# Substitutions in a nanobody against a LytTR domain from Chitinophaga caeni

The target is an HTH LytTR-type domain-containing protein from Chitinophaga caeni, and the sequence used here may be just one domain of it. The site is built from strands carrying aromatic, aliphatic and acidic side chains, together with nearby loops and helical segments.

Target sequence: MSSRISYFYRDGNNVFIRLITGDDYILNQSLDAIETRLDNRYFFRVTRYMIANHDAIIAYHPLKHGKLGLTLRPEYREPVYVSKPTARKFKQWFEV

Starting nanobody (VHH), 125 residues: EVQLVESGGGLVQPGGSLRLSCAASGVTSSNNAMGWFRQAPGKGREFVATHIRSDGSSRTNYADSVKGRFTISRDNAGNSVYLQMNSLRAEDTAVYYCLFRELVIDGGFTVYEYWGQGTQVTVSS

Predicted structure:
């Protein structure tokens, strides 16, 4: 388990790994490729541009239209939402 | 095994300057960061600055409290990192620790961290 990794994210043409400390490394791999290498008990594709570690998600809260807002550690530069179609699967994964 | 050698700490008056140095040896990954954290008496260790090297690119990050006053730089040839500290203030007084962090991709994603022993910076009014 990669306990020091908070999340992987895409920003423009680059994919980054962000640690609990807030530091980033650029990765030369797509999020799709990274996802296949991760243990899905501990990591979840929360949006098209982010795969989050279970331990990096402090909380989630319901929003309008069936979305979920996430509180992440460390904080991402903009709000992160789980879409309505994904919300049930996310809750089942996060709470088990 | 990565080894770190730090230097450059000392006593300085407010408004003065210091330059910290840290040399890393035994580096094996092209994905690594070097940087500085500091710890004032009675406080936790806080981030100051990092220089991240990732496969043909580099980036720097600074804590808000030091932006515009501190500059991190890195020796292309020797895996040394430097922190130029200008316009020093009393609140910059701390033990400064060199950090080396590397990401190893080998079936997974493993992060290794190495810390120096620290160097004292004292800004005396």
């Amino acid at each position: 388990m990669s306990s020091r990794i908070s999340y992987f994210y895409r920003d423009g043409n680059n994919v980054f790994i962000r640690l609990i400390t807030g530091d980033d490394y650029i990765l030369n791999q797509s999020l799709d490729a990274i996802e296949t290498r991760l243990d899905n008990r501990y990591f979840f594709r929360v949006t098209r541009y982010m795969i989050a570690n279970h331990d990096a998600i402090i909380a989630y809260h319901p929003l309008k239209h069936g979305k979920l807002g996430l509180t992440l550690r460390p904080e991402y530069r903009e709000p992160v939402y789980v879409s309505k179609p994904t919300a049930r699967k996310f809750k089942q994964w996060f709470e088990v | 095994e990565v080894q770190l050698v730090e230097s450059g700490g000392g006593l300085v008056q407010p408004g003065g300057s210091l330059r910290l140095s840290c040399a890393a040896s035994g580096v094996t990954s092209s994905n690594n960061a070097m940087g500085w954290f500091r710890q004032a008496p009675g406080k936790g260790r806080e981030f100051v600055a990092t220089h991240i090297r990732s496969d043909g690119s580099s980036r720097t990050n600074y804590a808000d409290s030091v932006k515009g006053r501190f500059t991190i730089s890195r020796d292309n040839a020797g895996n040394s990192v430097y922190l130029q500290m200008n316009s020093l203030r009393a609140e910059d007084t701390a033990v400064y620790y060199c950090l080396f962090r590397e990401l190893v991709i080998d079936g997974g994603f493993t992060v290794y961290e190495y810390w120096g022993q620290g160097t004292q910076v004292t800004v005396s009014s």

Every structure and every judgment of binding here comes from computation, with no experimental measurement behind it. Residues are numbered sequentially along each chain, not by an antibody scheme.

At the start, the binder's CDR1 and CDR2 lie against target F16 and the D24 to I26 stretch. CDR3 reaches from target T21, D23 and Y25 across I17 and L19 to a largely hydrophobic patch around F8, I34 and L38. Each step makes substitutions in the best design so far, called the reference.

## Step 1: R53->Y + R101->N + F109->Y

Binder R53 in CDR2 has no steady partner. In CDR3, R101 lies across target L19, T21 and Y25 and forms a salt bridge with D23, while binder F109 sits among target F8, I34, R37 and L38. The result is a large predicted gain, and this design becomes the reference.

N101 keeps target L19 and hydrogen-bonds to D23 and Y25, with a backbone hydrogen bond to Y25 as well. Y109 contacts target F8, I17, L27, I34 and L38 and hydrogen-bonds to Q29, whereas Y53 only grazes target Y25. Binder N31 now meets target Y25, and binder A33 and T50 gain hydrogen bonds to target Y25 and D23, respectively. Binder S54 loses its packing against target I26, and R59 its salt bridge to target D24. A shorter residue at 101 plausibly lets the loops settle closer while tyrosine adds a polar anchor, but the contributions cannot be separated.

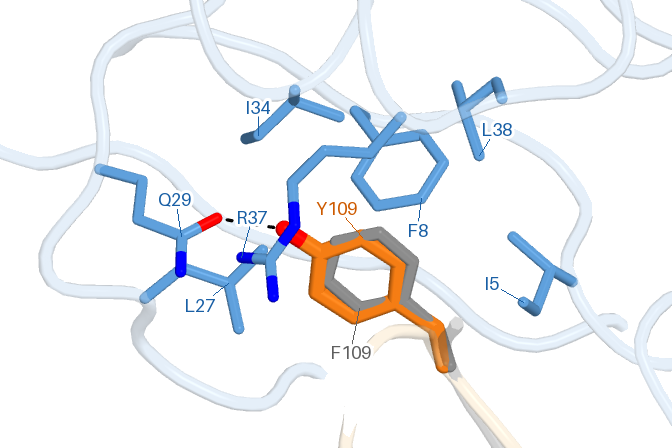
Binder F109->Y, with the old side chain gray, the new one orange, and target residues including F8, Q29, I34 and L38 blue. Only one of the repeated predictions is pictured each time, with dashes for its possible hydrogen bonds; the description keeps to bonds found in a majority of the models.

## Step 2: A33->G + E102->Y

In CDR1, A33 rests against target D23 and makes a backbone hydrogen bond to Y25, which binder E102 in CDR3 just brushes. Predicted affinity is far lower, and both substitutions are dropped. The variant cannot be placed reliably, so its contacts are unknown. Glycine may loosen a backbone that needs to stay put, or the tyrosine may crowd its surroundings.

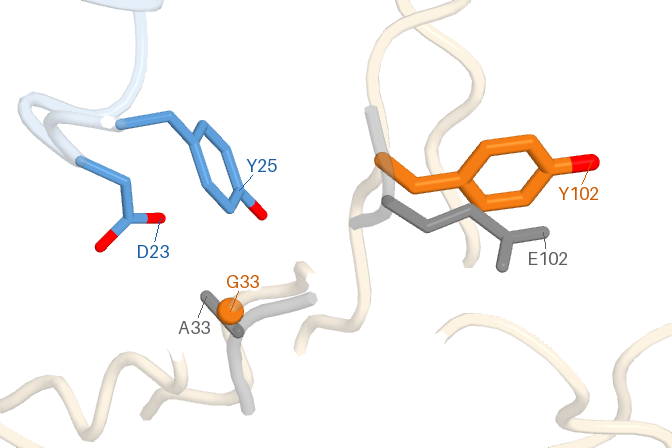
Binder A33->G + E102->Y, overlaid on the reference pose beside target D23 and Y25.

## Step 3: E102->F + L103->F + I105->K

All three positions are in CDR3. L103 sits against target I17 and Y25, while E102 and I105 make glancing contact with target Y25 and L27, respectively. The combination is computed to be strongly unfavorable, and the reference stands. No trustworthy pose emerges. One possibility is that a rigid phenyl ring fits poorly in the space leucine occupies.

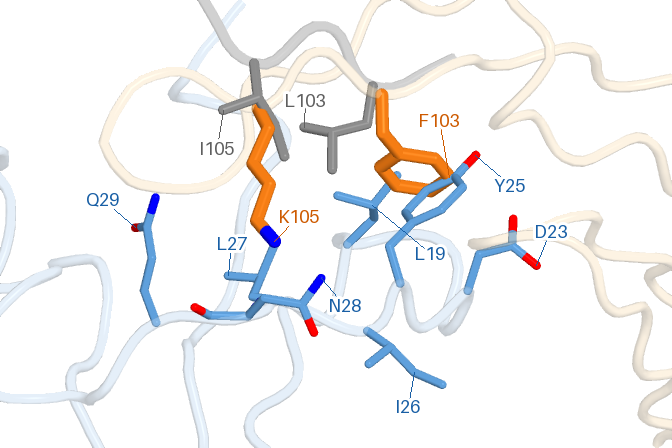
Binder L103->F + I105->K, superimposed on the reference pose near target L19, Y25 and L27.

## Step 4: T50->P + D55->G

In CDR2, T50 hydrogen-bonds to target D23, and D55 leans on target I26. Predicted affinity decreases sharply, so neither change is kept. The binding geometry becomes uncertain. Proline removes the threonine hydroxyl and could distort the backbone, while glycine leaves no side chain to meet target I26; either might account for the loss.

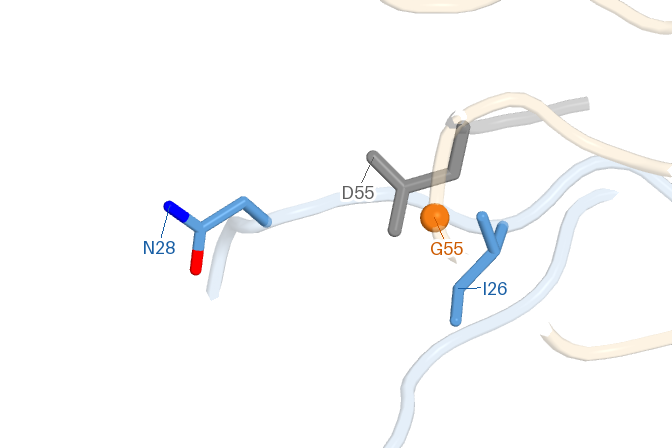
Binder D55->G next to target I26 and N28.

## Step 5: T50->L + L103->M

Binder T50 is a polar partner for target D23, and L103 a hydrophobic one for target I17 and Y25. This pair brings a large predicted loss and is discarded. There is no dependable complex to inspect, but leucine at 50 cannot hydrogen-bond to a carboxylate through its side chain, and flexible methionine may fill position 103 less snugly.

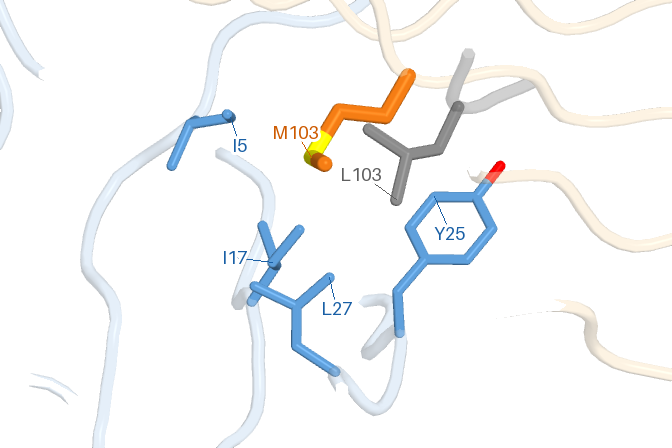
Binder L103->M among target I5, I17, Y25 and L27.

## Step 6: S54->P + D55->N + Y112->E

Binder S54 touches target Y25 and hydrogen-bonds to the backbone of I26. D55 also contacts target I26, and Y112 in CDR3 skims target M1. Predicted affinity is much lower, leaving the reference unchanged. The pose is unresolved. Proline has neither a hydroxyl nor an amide hydrogen to donate, making it a reasonable suspect, though it is not tested alone.

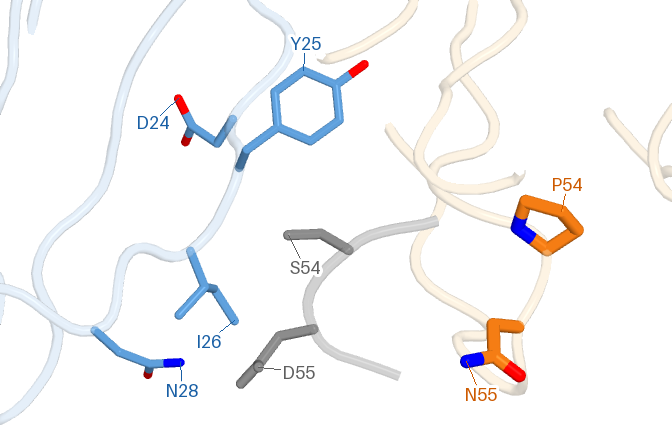
Binder S54->P + D55->N, laid over the reference pose by target D24, Y25, I26 and N28.

## Step 7: Y53->W + L99->F + V111->R

Binder Y53 is at the fringe of target Y25, and L99 contacts target T21. V111 nestles against target R4, I5 and L19, with a main-chain hydrogen bond to the backbone of M1. The predicted loss is large, and the set is rejected. No convincing arrangement is found. Every replacement adds bulk, and arginine would also bring positive charge near target R4.

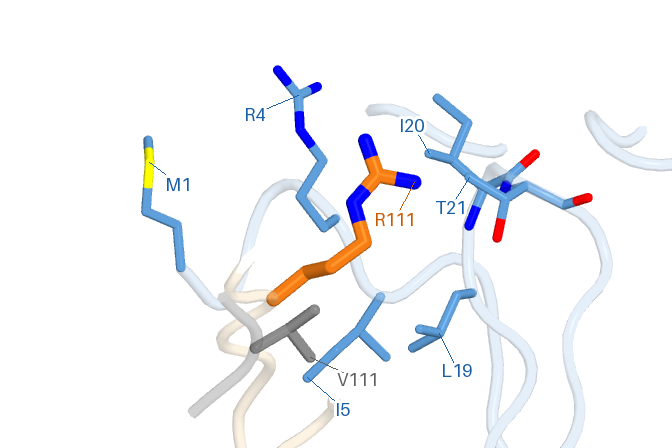
Binder V111->R, overlaid on the reference pose with target M1, R4, I5 and L19.

## Step 8: N32->Y + V111->P

N32 in CDR1 only brushes target Y25, whereas V111 uses its backbone to engage target M1 and also lies against R4, I5 and L19. Together the substitutions are computed to be highly unfavorable and are not retained. With the placement uncertain, I can only suggest that proline disturbs the CDR3 backbone or that tyrosine is too bulky for CDR1.

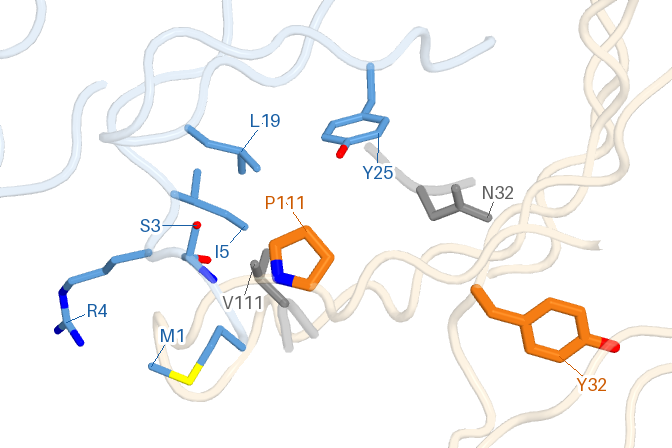
Binder V111->P + N32->Y with target M1, R4, I5, L19 and Y25.

## Step 9: D55->N + L103->V

Binder D55 lies against target I26, and L103 spans target I17 and Y25. Predicted affinity decreases greatly, so the reference holds.

This variant does give a readable complex. N55 makes only marginal contact with target I26 and N28. V103 keeps target Y25 but exchanges I17 for L19, and binder N101 gains a hydrogen bond to target T21. Valine may be too short to reach target I17, although the weaker contact at 55 could also contribute.

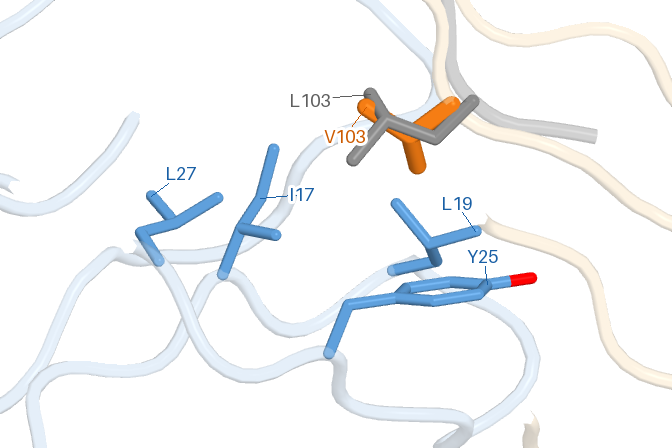
Binder L103->V beside target I17, L19, Y25 and L27.

## Step 10: I52->V + N101->R

I52 in CDR2 covers target D23 and Y25. Binder N101 hydrogen-bonds to both and touches target L19. Trimming the first and restoring arginine at the second gives a large predicted loss, and neither is carried forward. The model settles on no reliable pose. The result fits a preference for a short residue at 101, but the lost methyl group at 52 may matter too.

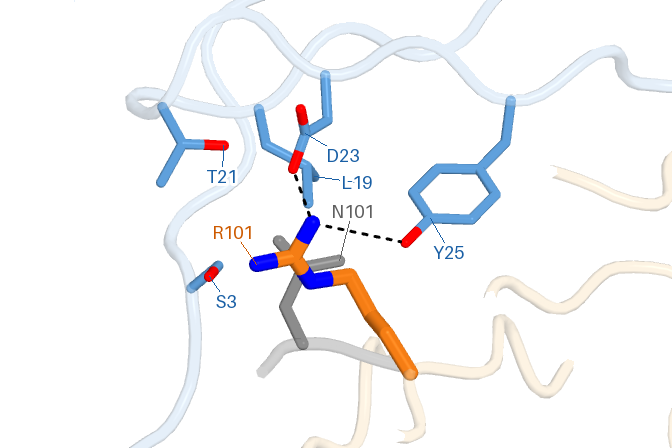
Binder N101->R near target L19, T21, D23 and Y25.

## Step 11: N31->W + D55->Y + Y109->P

Binder N31 and D55 contact target Y25 and I26, respectively. Y109 fills the hydrophobic patch around target F8 and hydrogen-bonds to Q29. Predicted affinity is far lower, and the variant is set aside. Its contacts cannot be assigned. Proline is unlikely to cover the surface that tyrosine does, and the new aromatics may crowd the target strand.

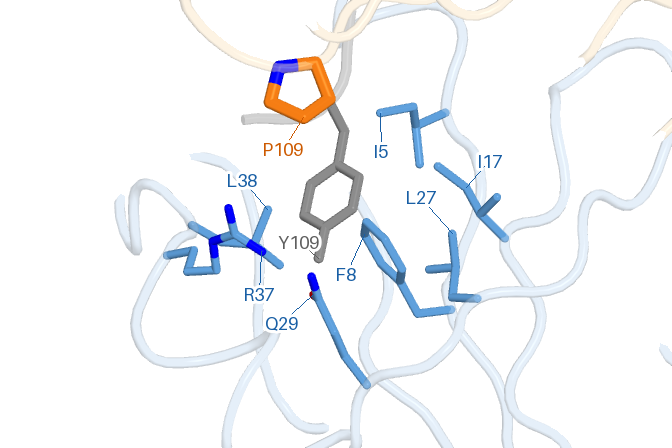
Binder Y109->P, superimposed on the reference pose amid target F8, I17, L27, Q29 and L38.

## Step 12: N31->T + Y109->L

Binder N31 borders target Y25, while Y109 meets target F8, I17, L27, I34 and L38, plus the polar Q29. The pair is computed to be very unfavorable and is dropped. The docking is ambiguous. Leucine preserves hydrophobicity but lacks the flat ring and hydroxyl, so greasiness alone may not suffice here, with the caveat that position 31 also changes.

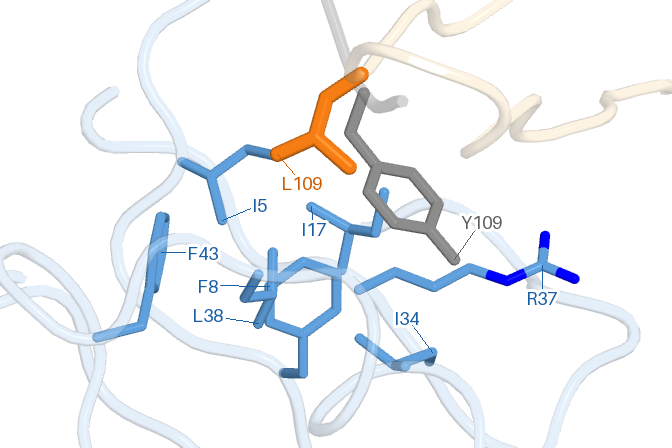
Binder Y109->L facing target F8, I17, I34 and L38.

## Step 13: A33->L + S54->Y + Y109->F

Binder A33 sits close against target D23 and Y25. S54 hydrogen-bonds to the target backbone at I26, and Y109 to target Q29. A large predicted loss follows, and the reference is retained. No well-defined complex results. Phenylalanine occupies this patch in the starting design, so added bulk at 33 and 54 is a tempting explanation, though the missing hydroxyl at 109 could add to it.

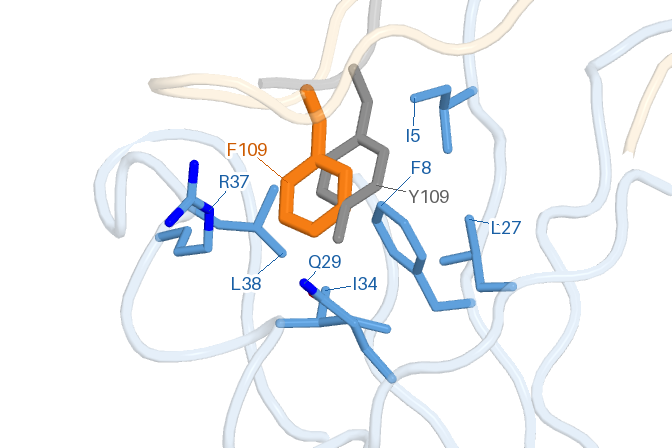
Binder Y109->F with target F8, L27, Q29, I34 and L38.

## Step 14: N32->S + G108->I + V111->D

Binder N32 lightly touches target Y25, G108 has no consistent partner, and V111 lies on target R4, I5 and L19. Predicted affinity decreases steeply, so none is adopted. The binder's position is left in doubt. A carboxylate against target I5 and L19 would probably be costly despite nearby R4, and isoleucine may restrict a bend that glycine allows in CDR3.

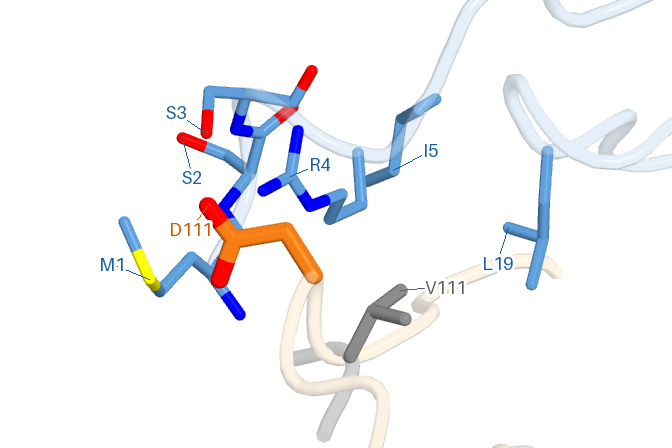
Binder V111->D, laid over the reference pose near target M1, R4, I5 and L19.

## Step 15: N32->I + A33->L + V111->A

Binder N32 and A33 flank target Y25, with A33 also against target D23, and V111 supplies nonpolar contact to target R4, I5 and L19. These substitutions are computed to be strongly unfavorable and go no further. Without a credible pose the reason is conjecture: leucine may overfill the space at 33 while alanine underfills that at 111.

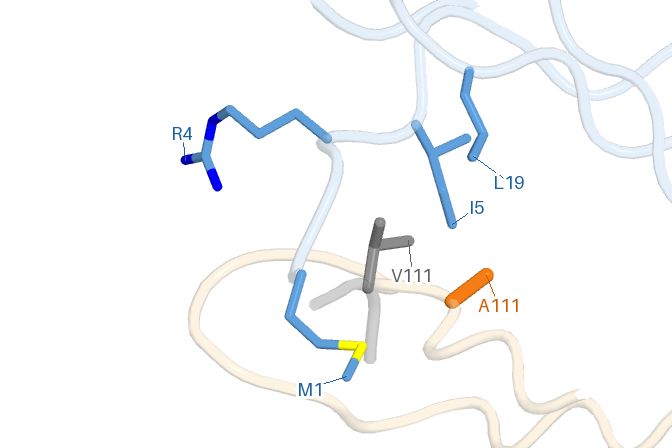
Binder V111->A alongside target M1, R4, I5 and L19.

## Step 16: N101->K + Y109->R

Binder N101 hydrogen-bonds to target D23 and Y25, and Y109 occupies the nonpolar patch around target F8. Predicted affinity is much lower with the two basic residues, and the reference stays. The interface cannot be modelled with confidence. Lysine could in principle pair with target D23 but may be too long, and arginine would put a charge on a hydrophobic surface.

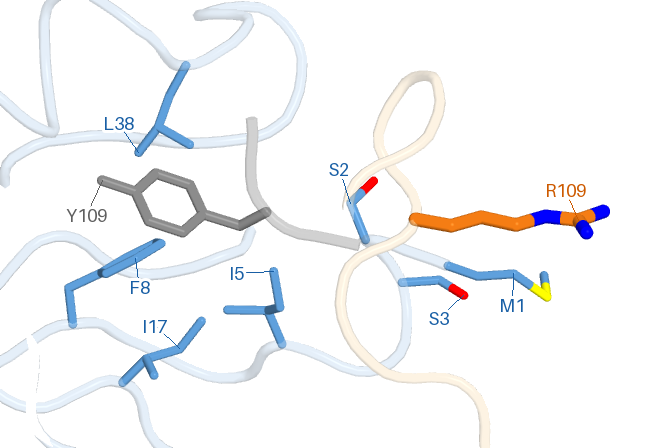
Binder Y109->R, overlaid on the reference pose by target I5, F8, I17 and L38.

## Step 17: D55->N + N101->D

Binder D55 contacts target I26, while N101 touches target L19 and hydrogen-bonds to D23 and Y25. Predicted affinity increases, and this design becomes the reference.

N55 still rests on target I26. D101 contacts target L19 and D23, keeps the hydrogen bonding to Y25, and now hydrogen-bonds to T21 in place of D23. Elsewhere, binder R59 recovers its salt bridge to target D24, and G107 gains a backbone hydrogen bond to target R37.

Putting a carboxylate close to target D23 should carry a penalty, which the new polar contacts presumably outweigh. Neither substitution is isolated. Since N55 is accommodated here, though, L103->V becomes the likelier cause of the predicted loss in step 9.

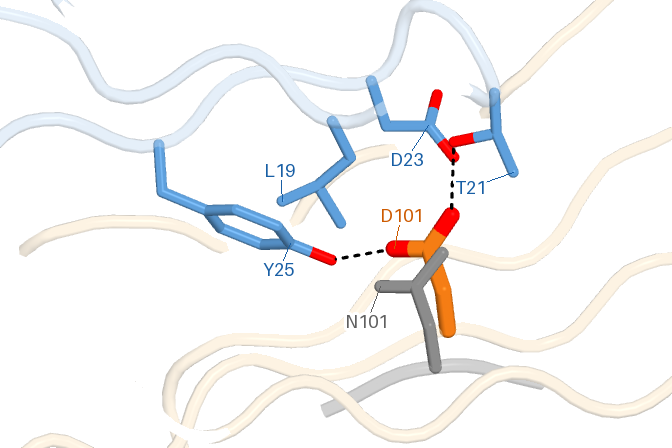
Binder N101->D among target L19, T21, D23 and Y25.

## Step 18: G107->S + V111->I + Y112->R

In the new reference, binder G107 makes its backbone hydrogen bond to target R37, V111 contacts target R4, I5 and L19, and Y112 has no stable partner. The outcome is a large predicted loss, and the substitutions are not kept.

S107 only grazes target R37, I111 adds target Y25 to the valine's contacts, and R112 finds no lasting partner. Binder D106 takes over the backbone hydrogen bond to target R37, and Y109 gains packing against target Q29 and R37. However, binder A33 and T50 lose their packing with target D23, and R59 loses a hydrogen bond to the backbone of target D24. A rearranged CDR3 may be gaining local contacts at the expense of the fit of CDR1 and CDR2.

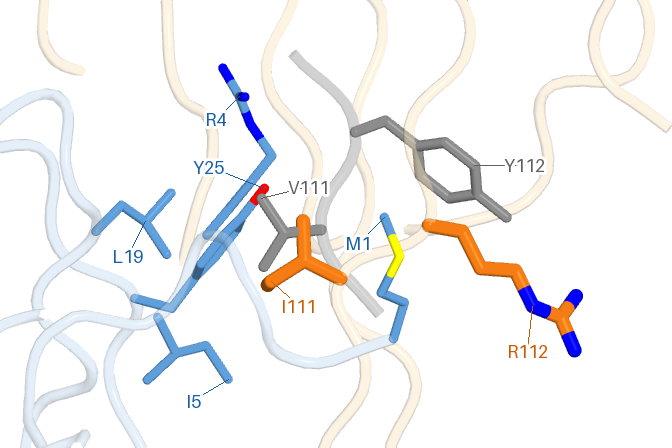
Binder V111->I + Y112->R with target M1, R4, I5, L19 and Y25.

## The resulting design and what this target wants

The best design comes from step 17. It carries R53->Y + D55->N + R101->D + F109->Y relative to the start, its predicted affinity is far higher, and its interface is modelled with confidence.

Final sequence: EVQLVESGGGLVQPGGSLRLSCAASGVTSSNNAMGWFRQAPGKGREFVATHIYSNGSSRTNYADSVKGRFTISRDNAGNSVYLQMNSLRAEDTAVYYCLFDELVIDGGYTVYEYWGQGTQVTVSS

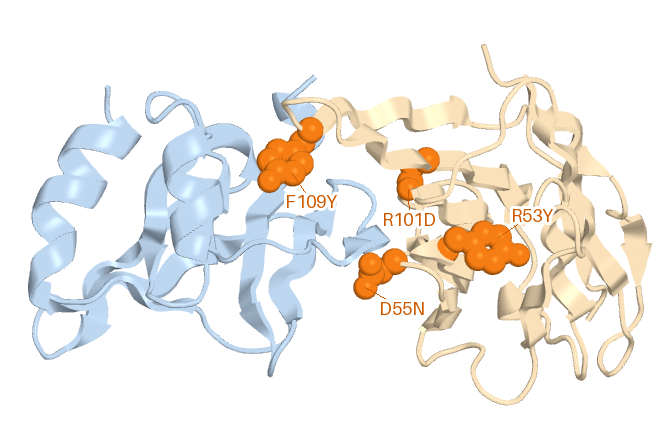
The whole final complex, with the target pale blue, the binder pale orange, and side chains that differ from the start as orange spheres.

The predictions favor a close fit of compact side chains around target D23, Y25 and I26. On the binder, that means a small A33, hydroxyls at T50 and S54, aliphatic I52, and a short polar residue at 101, either aspartate or asparagine. Binder N31 and N55 line this region, while R59 and E113 form salt bridges with target D24 and R4, respectively.

On the hydrophobic side, the predictions favor leucine at binder 103 to span target I17 and Y25, and valine at 111 against target I5 and L19. Tyrosine at 109 covers the patch around target F8 and L38 while hydrogen-bonding to Q29, and glycine at 107 presents its backbone to target R37.

They disfavor long basic residues at binder 101, charge at 109 or 111, loss of the ring at 109, proline at contact positions, and extra bulk where CDR1 and CDR2 meet the target strand. Because every step changes several residues, these preferences are inferred from combinations, and some rejected substitutions may be harmless alone.